# Nanobody design against the Dictyostelium EF1B exchange domain

The target is the Dictyostelium translation elongation factor EF1B beta/delta subunit guanine nucleotide exchange domain-containing protein.

Target sequence: MTGKISIVFRVSPLDEETDIKEVESKVRSITKEGLLWGDSKIEPVFGDIKLLKILAVIDSSVSVEDIEQEISDFDDLVQSVTCENMSLI

Starting nanobody, numbered sequentially along the chain: QVQLVESGGGLVRTGGSLRLSCAASGSISSSDFIKWYRQAPGLQREWIATILFEEYKSYASSVEGRFTGSRENEETVYLYLNNLEPEDTAVYYCEVWDPFDDESYWGQGTQVTVSS

Modelled complex:
């Protein structure tokens, strides 16, 4: 059975000057067949730096690596992206 | 710590309907997954439904078209069971899974018995 996968993307902004809501807006602009964006959280990490955690539900055939690359390619907004809590649902 | 209580089970004839409830002691976040399971006597627990607010609902093939999950509010979730068959007899459980913290909360279950 090809199922759905739940993933939390943890997105680090480029720097303290980066508007984390702008980062969220760009991430949500990514569209792919089989990709659904869910809720997000903004968490303080260190100093004034905040992270975006955003939930995605994807078909198992969707490339997580492709999504990570697209997020990473927002070079003026994103320092890094990682995946957390991947789960079949 | 969120506590969950299922209710709404009971004895019903074949072809009947029931509405199960899963009530939380605190708020269920819009980002939480609500999952339903059932366990018939002598069998392993079976996944039957996953709900993530209104945008994502999935069902096991054995119940698709007959069962519908919905979210009433921040504290209560329903599972509508229609066209029940004797094979649906089981204890039904809800789970709330927080994908951000990777934490799960379970109820103690509610018995559904379907008579011929």
């Amino acid at each position: 059975m090809t199922g759905k996968i739940s993933i939390v993307f943890r997105v680090s902004p480029l720097d303290e000057e980066t508007d984390i809501k702008e980062v969220e807006s760009k991430v949500r602009s990514i569209t792919k067949e089989g990709l659904l964006w869910g809720d997000s959280k903004i968490e303080p990490v260190f100093g004034d730096i905040k992270l975006l955690k955003i939930l995605a539900v994807i078909d198992s055939s969707v490339s997580v690596e492709d999504i990570e690359q697209e997020i990473s390619d927002f070079d003026d907004l994103v320092q890094s992206v990682t995946c957390e809590n991947m789960s079949l649902i | 710590q969120v506590q969950l209580v299922e209710s709404g089970g009971g004895l019903v004839r074949t072809g009947g309907s029931l509405r199960l409830s899963c009530a939380a002691s605190g708020s269920i976040s819009s980002s939480d997954f609500i999952k339903w399971y059932r366990q018939a006597p002598g069998l392993q627990r079976e996944w039957i439904a996953t709900i993530l607010f209104e945008e994502y609902k999935s069902y096991a093939s054995s119940v698709e078209g007959r069962f519908t999950g919905s979210r009433e509010n921040e504290e209560t979730v329903y599972l509508y069971l229609n066209n029940l068959e004797p094979e649906d007899t089981a204890v039904y459980y809800c789970e709330v899974w927080d994908p951000f913290d990777d934490e799960s909360y379970w109820g103690q279950g509610t018995q559904v018995t379907v008579s011929s």

All structures here are computed models, and the binding outcomes drawn from them are predictions, not measurements.

## 1. Positions 54 and 55

With E to D at position 54 and E to G at position 55, both in CDR2, the candidate is predicted to bind better. Contact with target L36 passes from binder E55 to D54, while binder Y56 leaves target I89. Flexible glycine may let the loop settle differently, though neither edit is tested alone. This becomes the parent sequence.

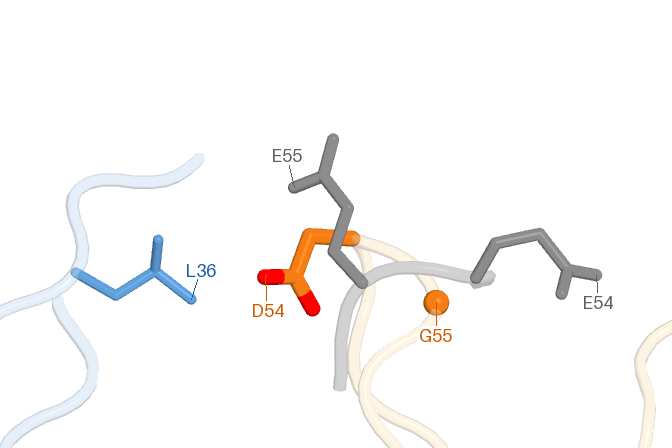
The edits at 54 and 55 near target L36, with old side chains gray, new ones orange and target residues blue. In every panel, a dashed line is a polar contact in that particular model; some don't hold up in repeat predictions, and the text doesn't count them.

## 2. Position 99

P to N at position 99 makes predicted affinity much lower. This CDR3 proline packs against target L55 and hydrogen-bonds through its backbone to N85; with asparagine, no reliable pose emerges. Proline's rigid, nonpolar ring plausibly shapes the loop, and it stays.

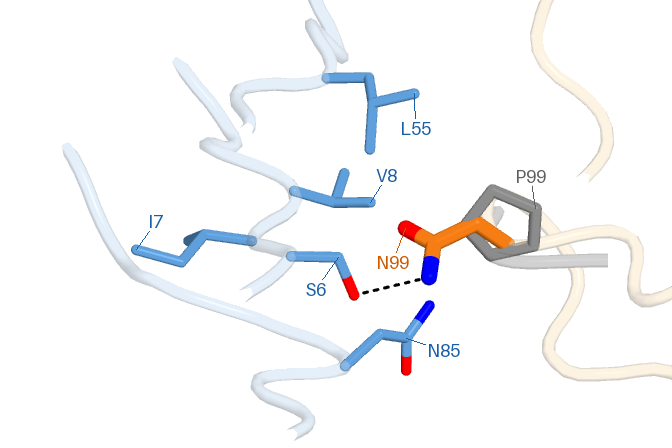
P to N at position 99, with target V8, L55 and N85.

## 3. Position 100

The candidate with F to M at position 100, in CDR3, is predicted to bind worse. Methionine keeps phenylalanine's packing on target V8, S40, K41, K53 and L55, but loses D39, and its backbone hydrogen bond shifts from N85 to K53. A new salt bridge from binder D101 to target K41 does not compensate. A flat ring probably fills this site better, so F100 remains.

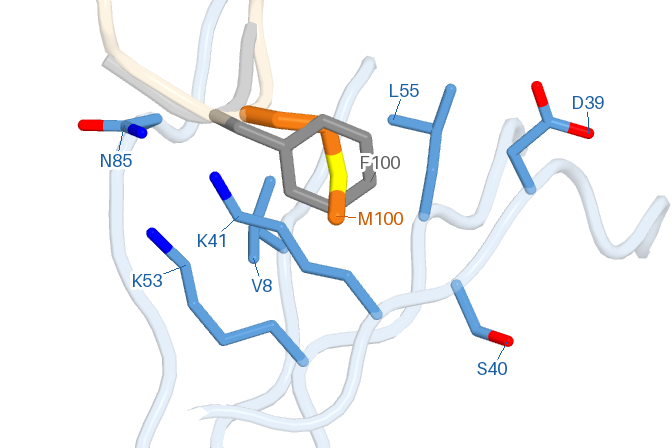
F to M at position 100, among target V8, K41, K53 and L55.

## 4. Positions 97 and 101

Predicted affinity is higher after W to Y at position 97 and D to E at position 101. In CDR3, the smaller tyrosine keeps target S87 but gives up S6, and E101 only grazes K41 and N85. These contacts do not explain the gain. Both edits enter the parent sequence.

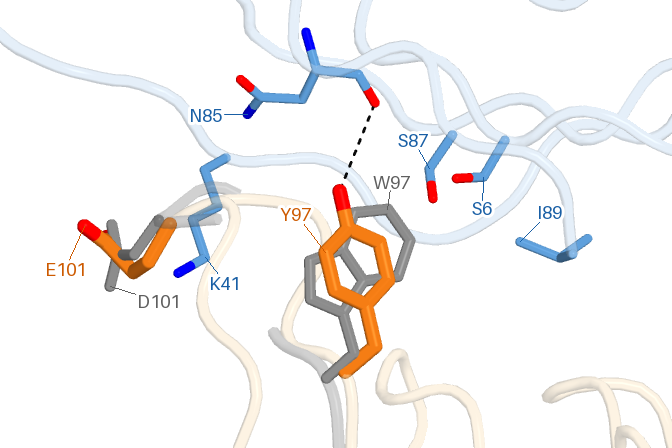
The edits at 97 and 101, with target S6, K41, N85 and S87.

## 5. Positions 33 and 100

Combining F to E at position 33 with F to Y at position 100 gives far lower predicted affinity. In CDR1, F33 covers target S6, L55, V57 and I89, whereas glutamate only hydrogen-bonds to S6. Y100 bonds to the target's D39 backbone but loses S40, K53 and N85. A charge on a largely hydrophobic patch is a likely cost, though either edit could contribute. Neither is kept.

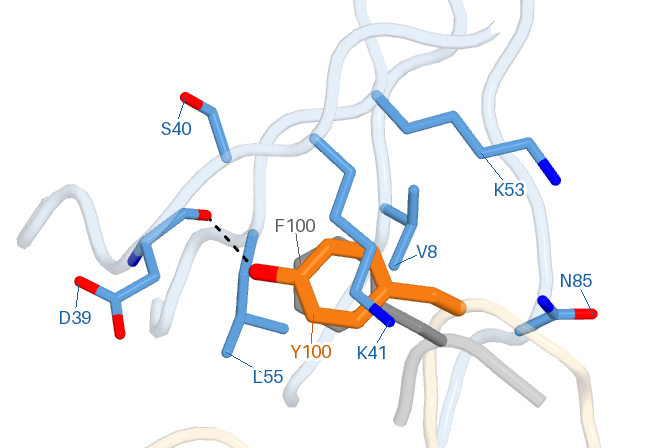
F to Y at position 100, near target V8, D39, K41 and L55.

## 6. Positions 58 and 97

S to E at position 58 and Y to W at position 97 leave predicted affinity about the same. E58 in CDR2 rests on target T2, which serine only brushes, and W97 adds S6 and I89 to its S87 contact. The extra packing brings no net benefit, and the parent sequence stands.

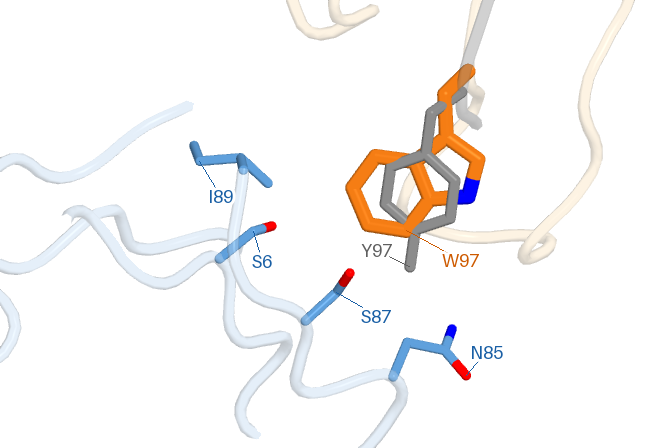
Y to W at position 97, with target S6, S87 and I89.

## 7. Positions 33 and 59

With F to G at position 33 and Y to F at position 59, the candidate is predicted to bind far worse. It has no dependable pose. Y59 in CDR2 has no lasting target contact, so removing the F33 ring from target L55, V57 and I89 is the likelier cause. Both edits are dropped.

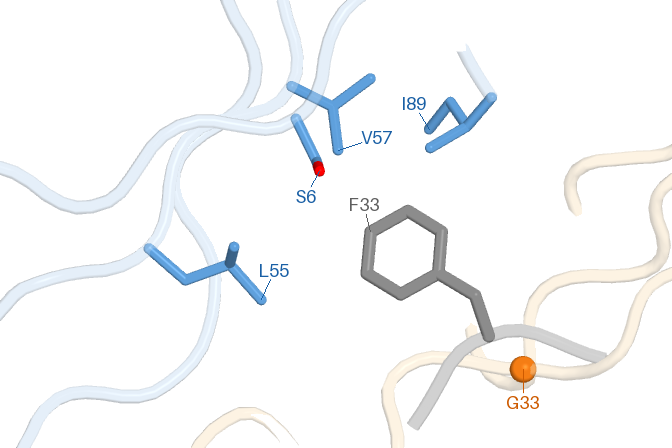
F to G at position 33, overlaid on the parent pose with target S6, L55, V57 and I89.

## 8. Positions 97 and 100

Y to A at position 97 plus F to K at position 100 sharply lowers predicted affinity. The pose becomes uncertain. Alanine removes the ring lying on target S87, and lysine would bring positive charge near target K41 and K53. Either could disrupt binding, and neither is retained.

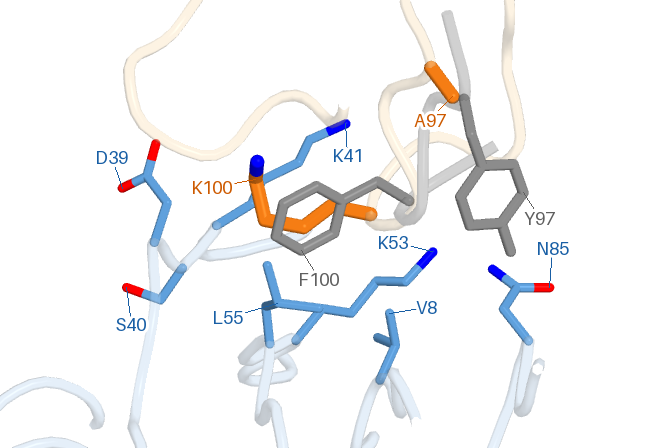
The edits at 97 and 100, with target V8, K41, K53 and N85.

## 9. Position 31

Predicted affinity hardly moves with S to M at position 31, in CDR1. Methionine loses serine's packing on target D39, and binder S30 loses its hydrogen bond to that residue. These contacts seem dispensable in this parent sequence, which stays unchanged.

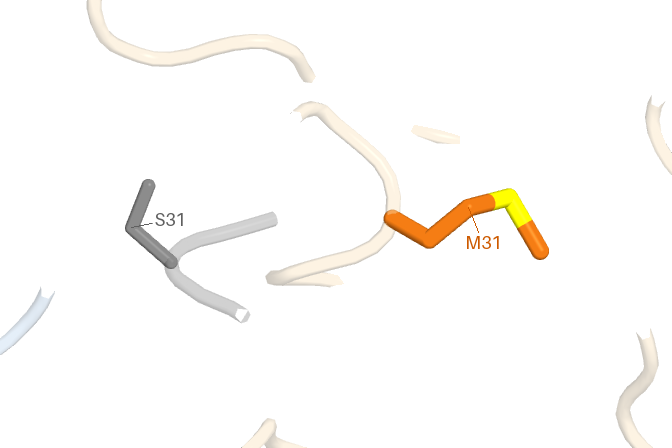
S to M at position 31, with the old binder overlaid on the new pose.

## 10. Position 58

On its own, S to E at position 58 is predicted to bind better. The longer side chain turns a glancing touch on target T2 into steady packing, and the edit is adopted. Candidate 6 differs only by having W97, which suggests that tryptophan cancels this gain.

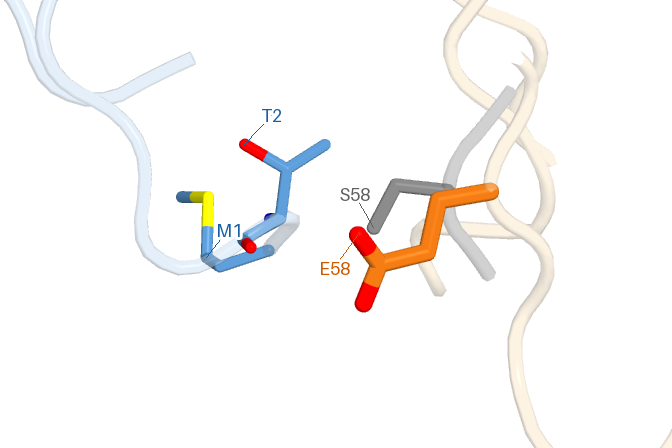
S to E at position 58, beside target M1 and T2.

## 11. Positions 56 and 103

Y to S at position 56 together with E to V at position 103 yields higher predicted affinity. S56 in CDR2 gives up tyrosine's contact with target K4, and position 103 in CDR3 has no steady contact either way. Elsewhere, framework W47 gains target T2 and binder T50 gains I89, so the benefit may come from a shift in fit. Both edits carry forward.

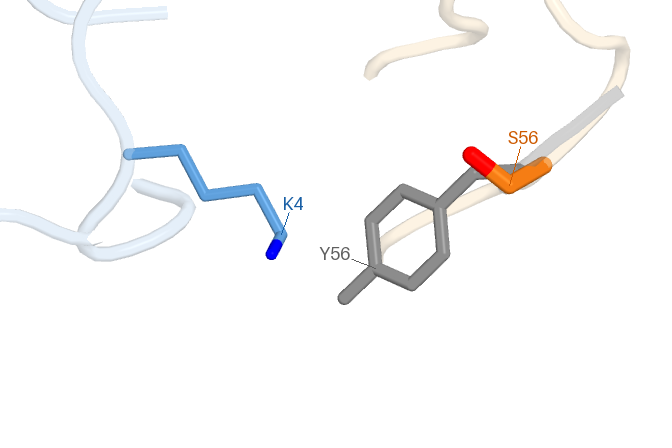
Y to S at position 56, near target K4.

## 12. Positions 53 and 97

The candidate carrying F to D at position 53 and Y to W at position 97 is predicted to bind much worse. F53 in CDR2 spans target L36, W37, G38, L55 and V57; aspartate keeps only L55. W97 packs more widely but loses the hydrogen bond that Y97 now makes to the target's N85 backbone. Uncovering the hydrophobic patch probably hurts, though the edits are not separated. Both are discarded.

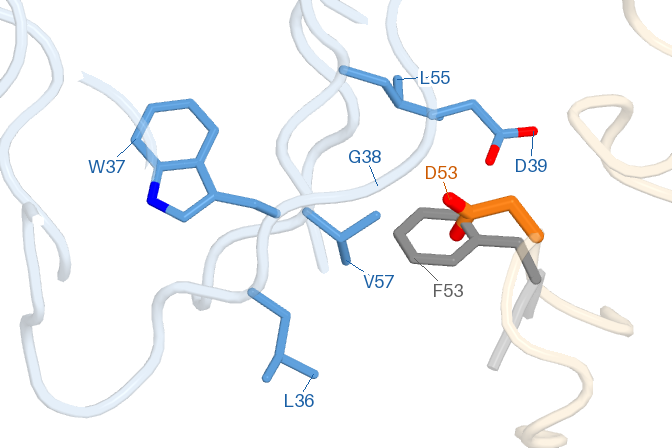
F to D at position 53, with target L36, W37, L55 and V57.

## 13. Positions 53 and 99

Predicted affinity falls steeply with F to Y at position 53 and P to I at position 99. Y53 keeps its packing and adds hydrogen bonds to the target's L36 and V57 backbone, while I99 adds S6, I7 and V8. These gains do not explain the result. Losing proline's rigidity may matter, as may the lost hydrogen bonds from binder S31 to target D39 and from T50 to I89. The parent sequence is retained.

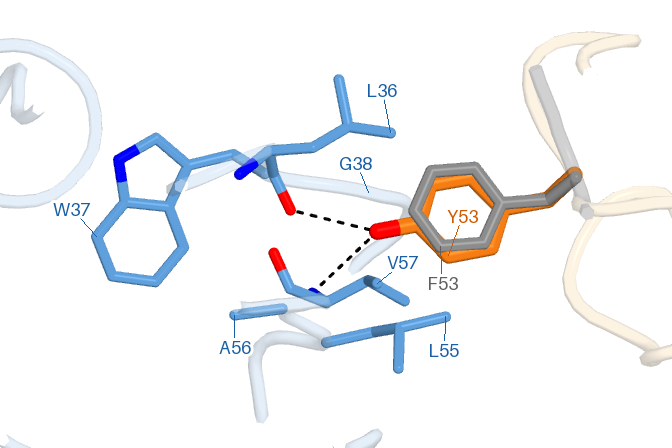
F to Y at position 53, with target L36, W37, L55 and V57.

## 14. Positions 97 and 100

With Y to Q at position 97 and F to E at position 100, predicted affinity is far lower. Modelling finds no convincing pose. Both rings give way to polar side chains, and a charge complementary to target K41 and K53 does not rescue the pair. Neither edit is kept.

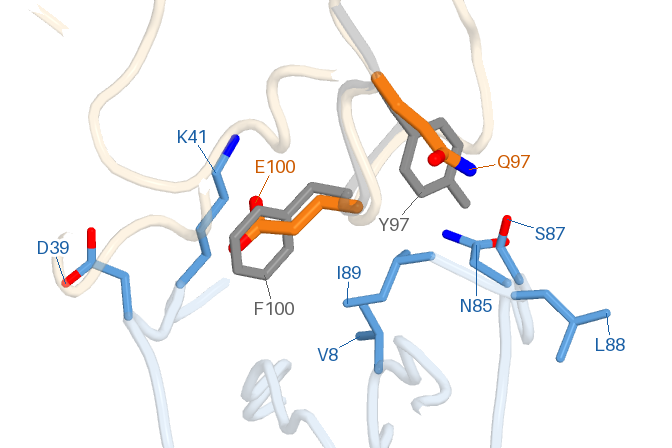
The edits at 97 and 100, overlaid on the parent pose with target V8, K41, N85 and S87.

## 15. Positions 30 and 53

S to R at position 30 and F to E at position 53 give a candidate predicted to bind worse. Despite its opposite charge, R30 in CDR1 makes no steady contact with target D39, and the hydrogen bonds from binder S30 and S31 vanish. E53 merely skims target W37, G38 and L55. Either loss could be responsible, and both edits are rejected.

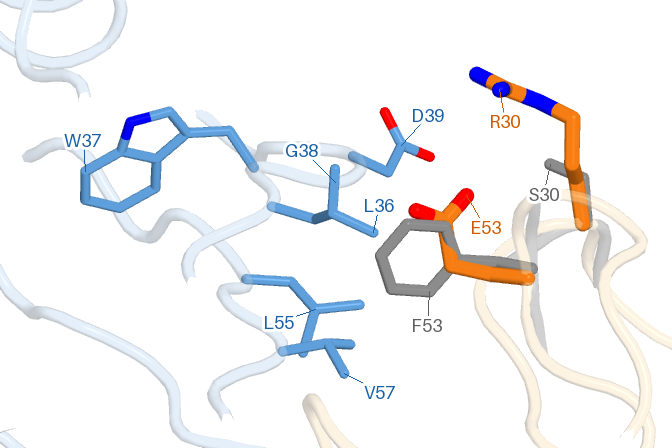
The edits at 30 and 53, with target W37, D39 and L55.

## 16. Position 31

In the current parent sequence, S to M at position 31 is predicted to bind far worse. Unlike in candidate 9, S31 starts with a hydrogen bond to target D39. That bond and the one from binder S30 disappear, binder D32 approaches the like-charged D39, and K35 and W47 lose target L88 and T2. The edit's cost evidently depends on its surroundings. Serine stays.

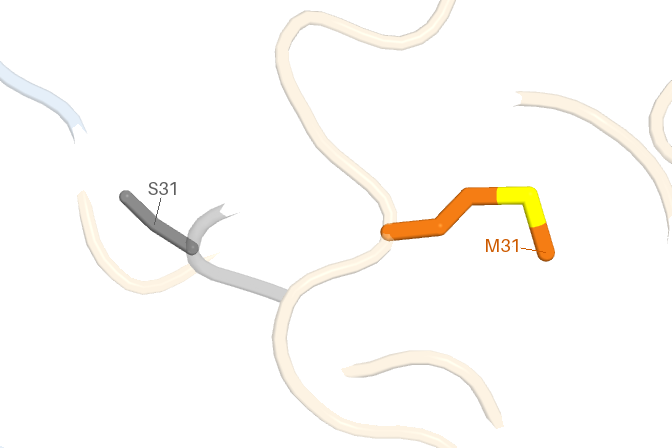
S to M at position 31, with the old binder superimposed on the new pose.

## 17. Position 101

E to D at position 101 is predicted to bind about equally well. Either acid only brushes target N85, which suggests that Y97 drives the gain in candidate 4. E101 remains.

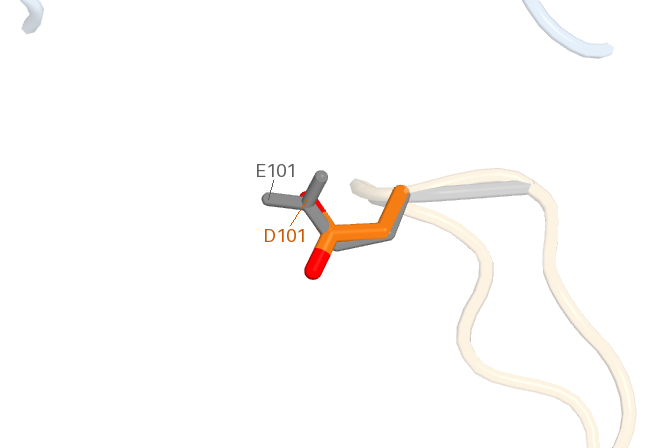
E to D at position 101.

## 18. Position 31

Predicted affinity is essentially unchanged by S to Y at position 31. Tyrosine gives up the hydrogen bond to target D39, but packs on D39 and K41 and hydrogen-bonds to K41. These replacements, which methionine lacks, may offset the loss. The edit is not adopted.

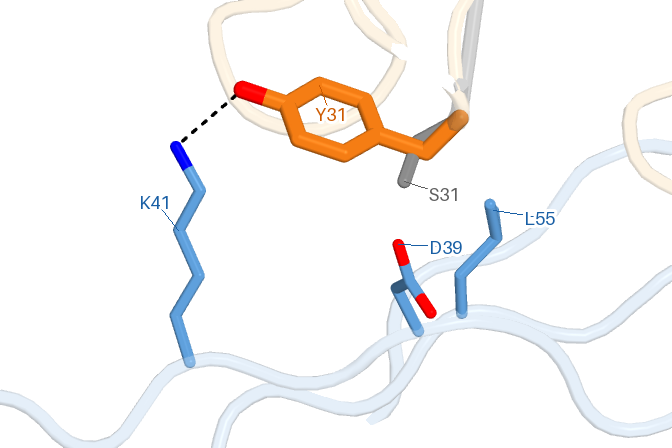
S to Y at position 31, with target D39, K41 and L55.

## What the predictions favor

Candidate 11 is the best overall, with a confidently modelled interface and much higher predicted affinity than the start. It carries D54, G55, S56, E58, Y97, E101 and V103.

Final sequence: QVQLVESGGGLVRTGGSLRLSCAASGSISSSDFIKWYRQAPGLQREWIATILFDGSKEYASSVEGRFTGSRENEETVYLYLNNLEPEDTAVYYCEVYDPFEDVSYWGQGTQVTVSS

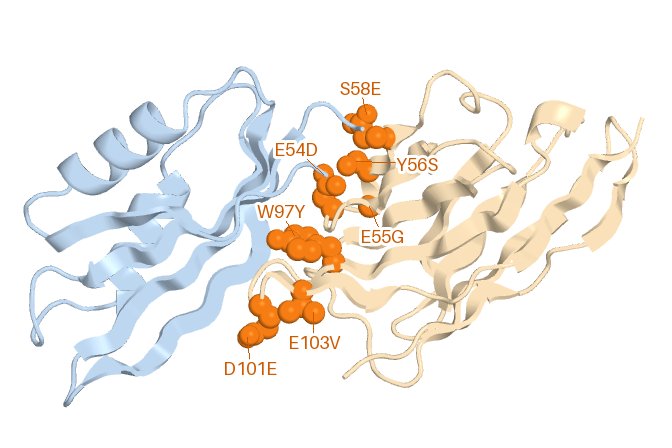
The final complex, with the target pale blue, the binder pale orange and changed side chains as orange spheres.

The predictions favor nonpolar rings on the target's strands: binder F33 over L55, V57 and I89, F53 over L36 to G38, and F100 between V8, K41 and K53. Rigid P99 belongs against target L55. The evidence at 33 and 53 comes only from paired edits.

Around this core, the models prefer Y97 to tryptophan beside target N85 and S87, E58 reaching target T2, and hydrogen-bonding side chains at 30 and 31 near target D39. Position 101 accepts either acid.

Avoid charged or tiny replacements for the aromatic residues, replacing P99, and methionine at 31 once serine bonds to D39. Added contacts alone do not ensure higher predicted affinity.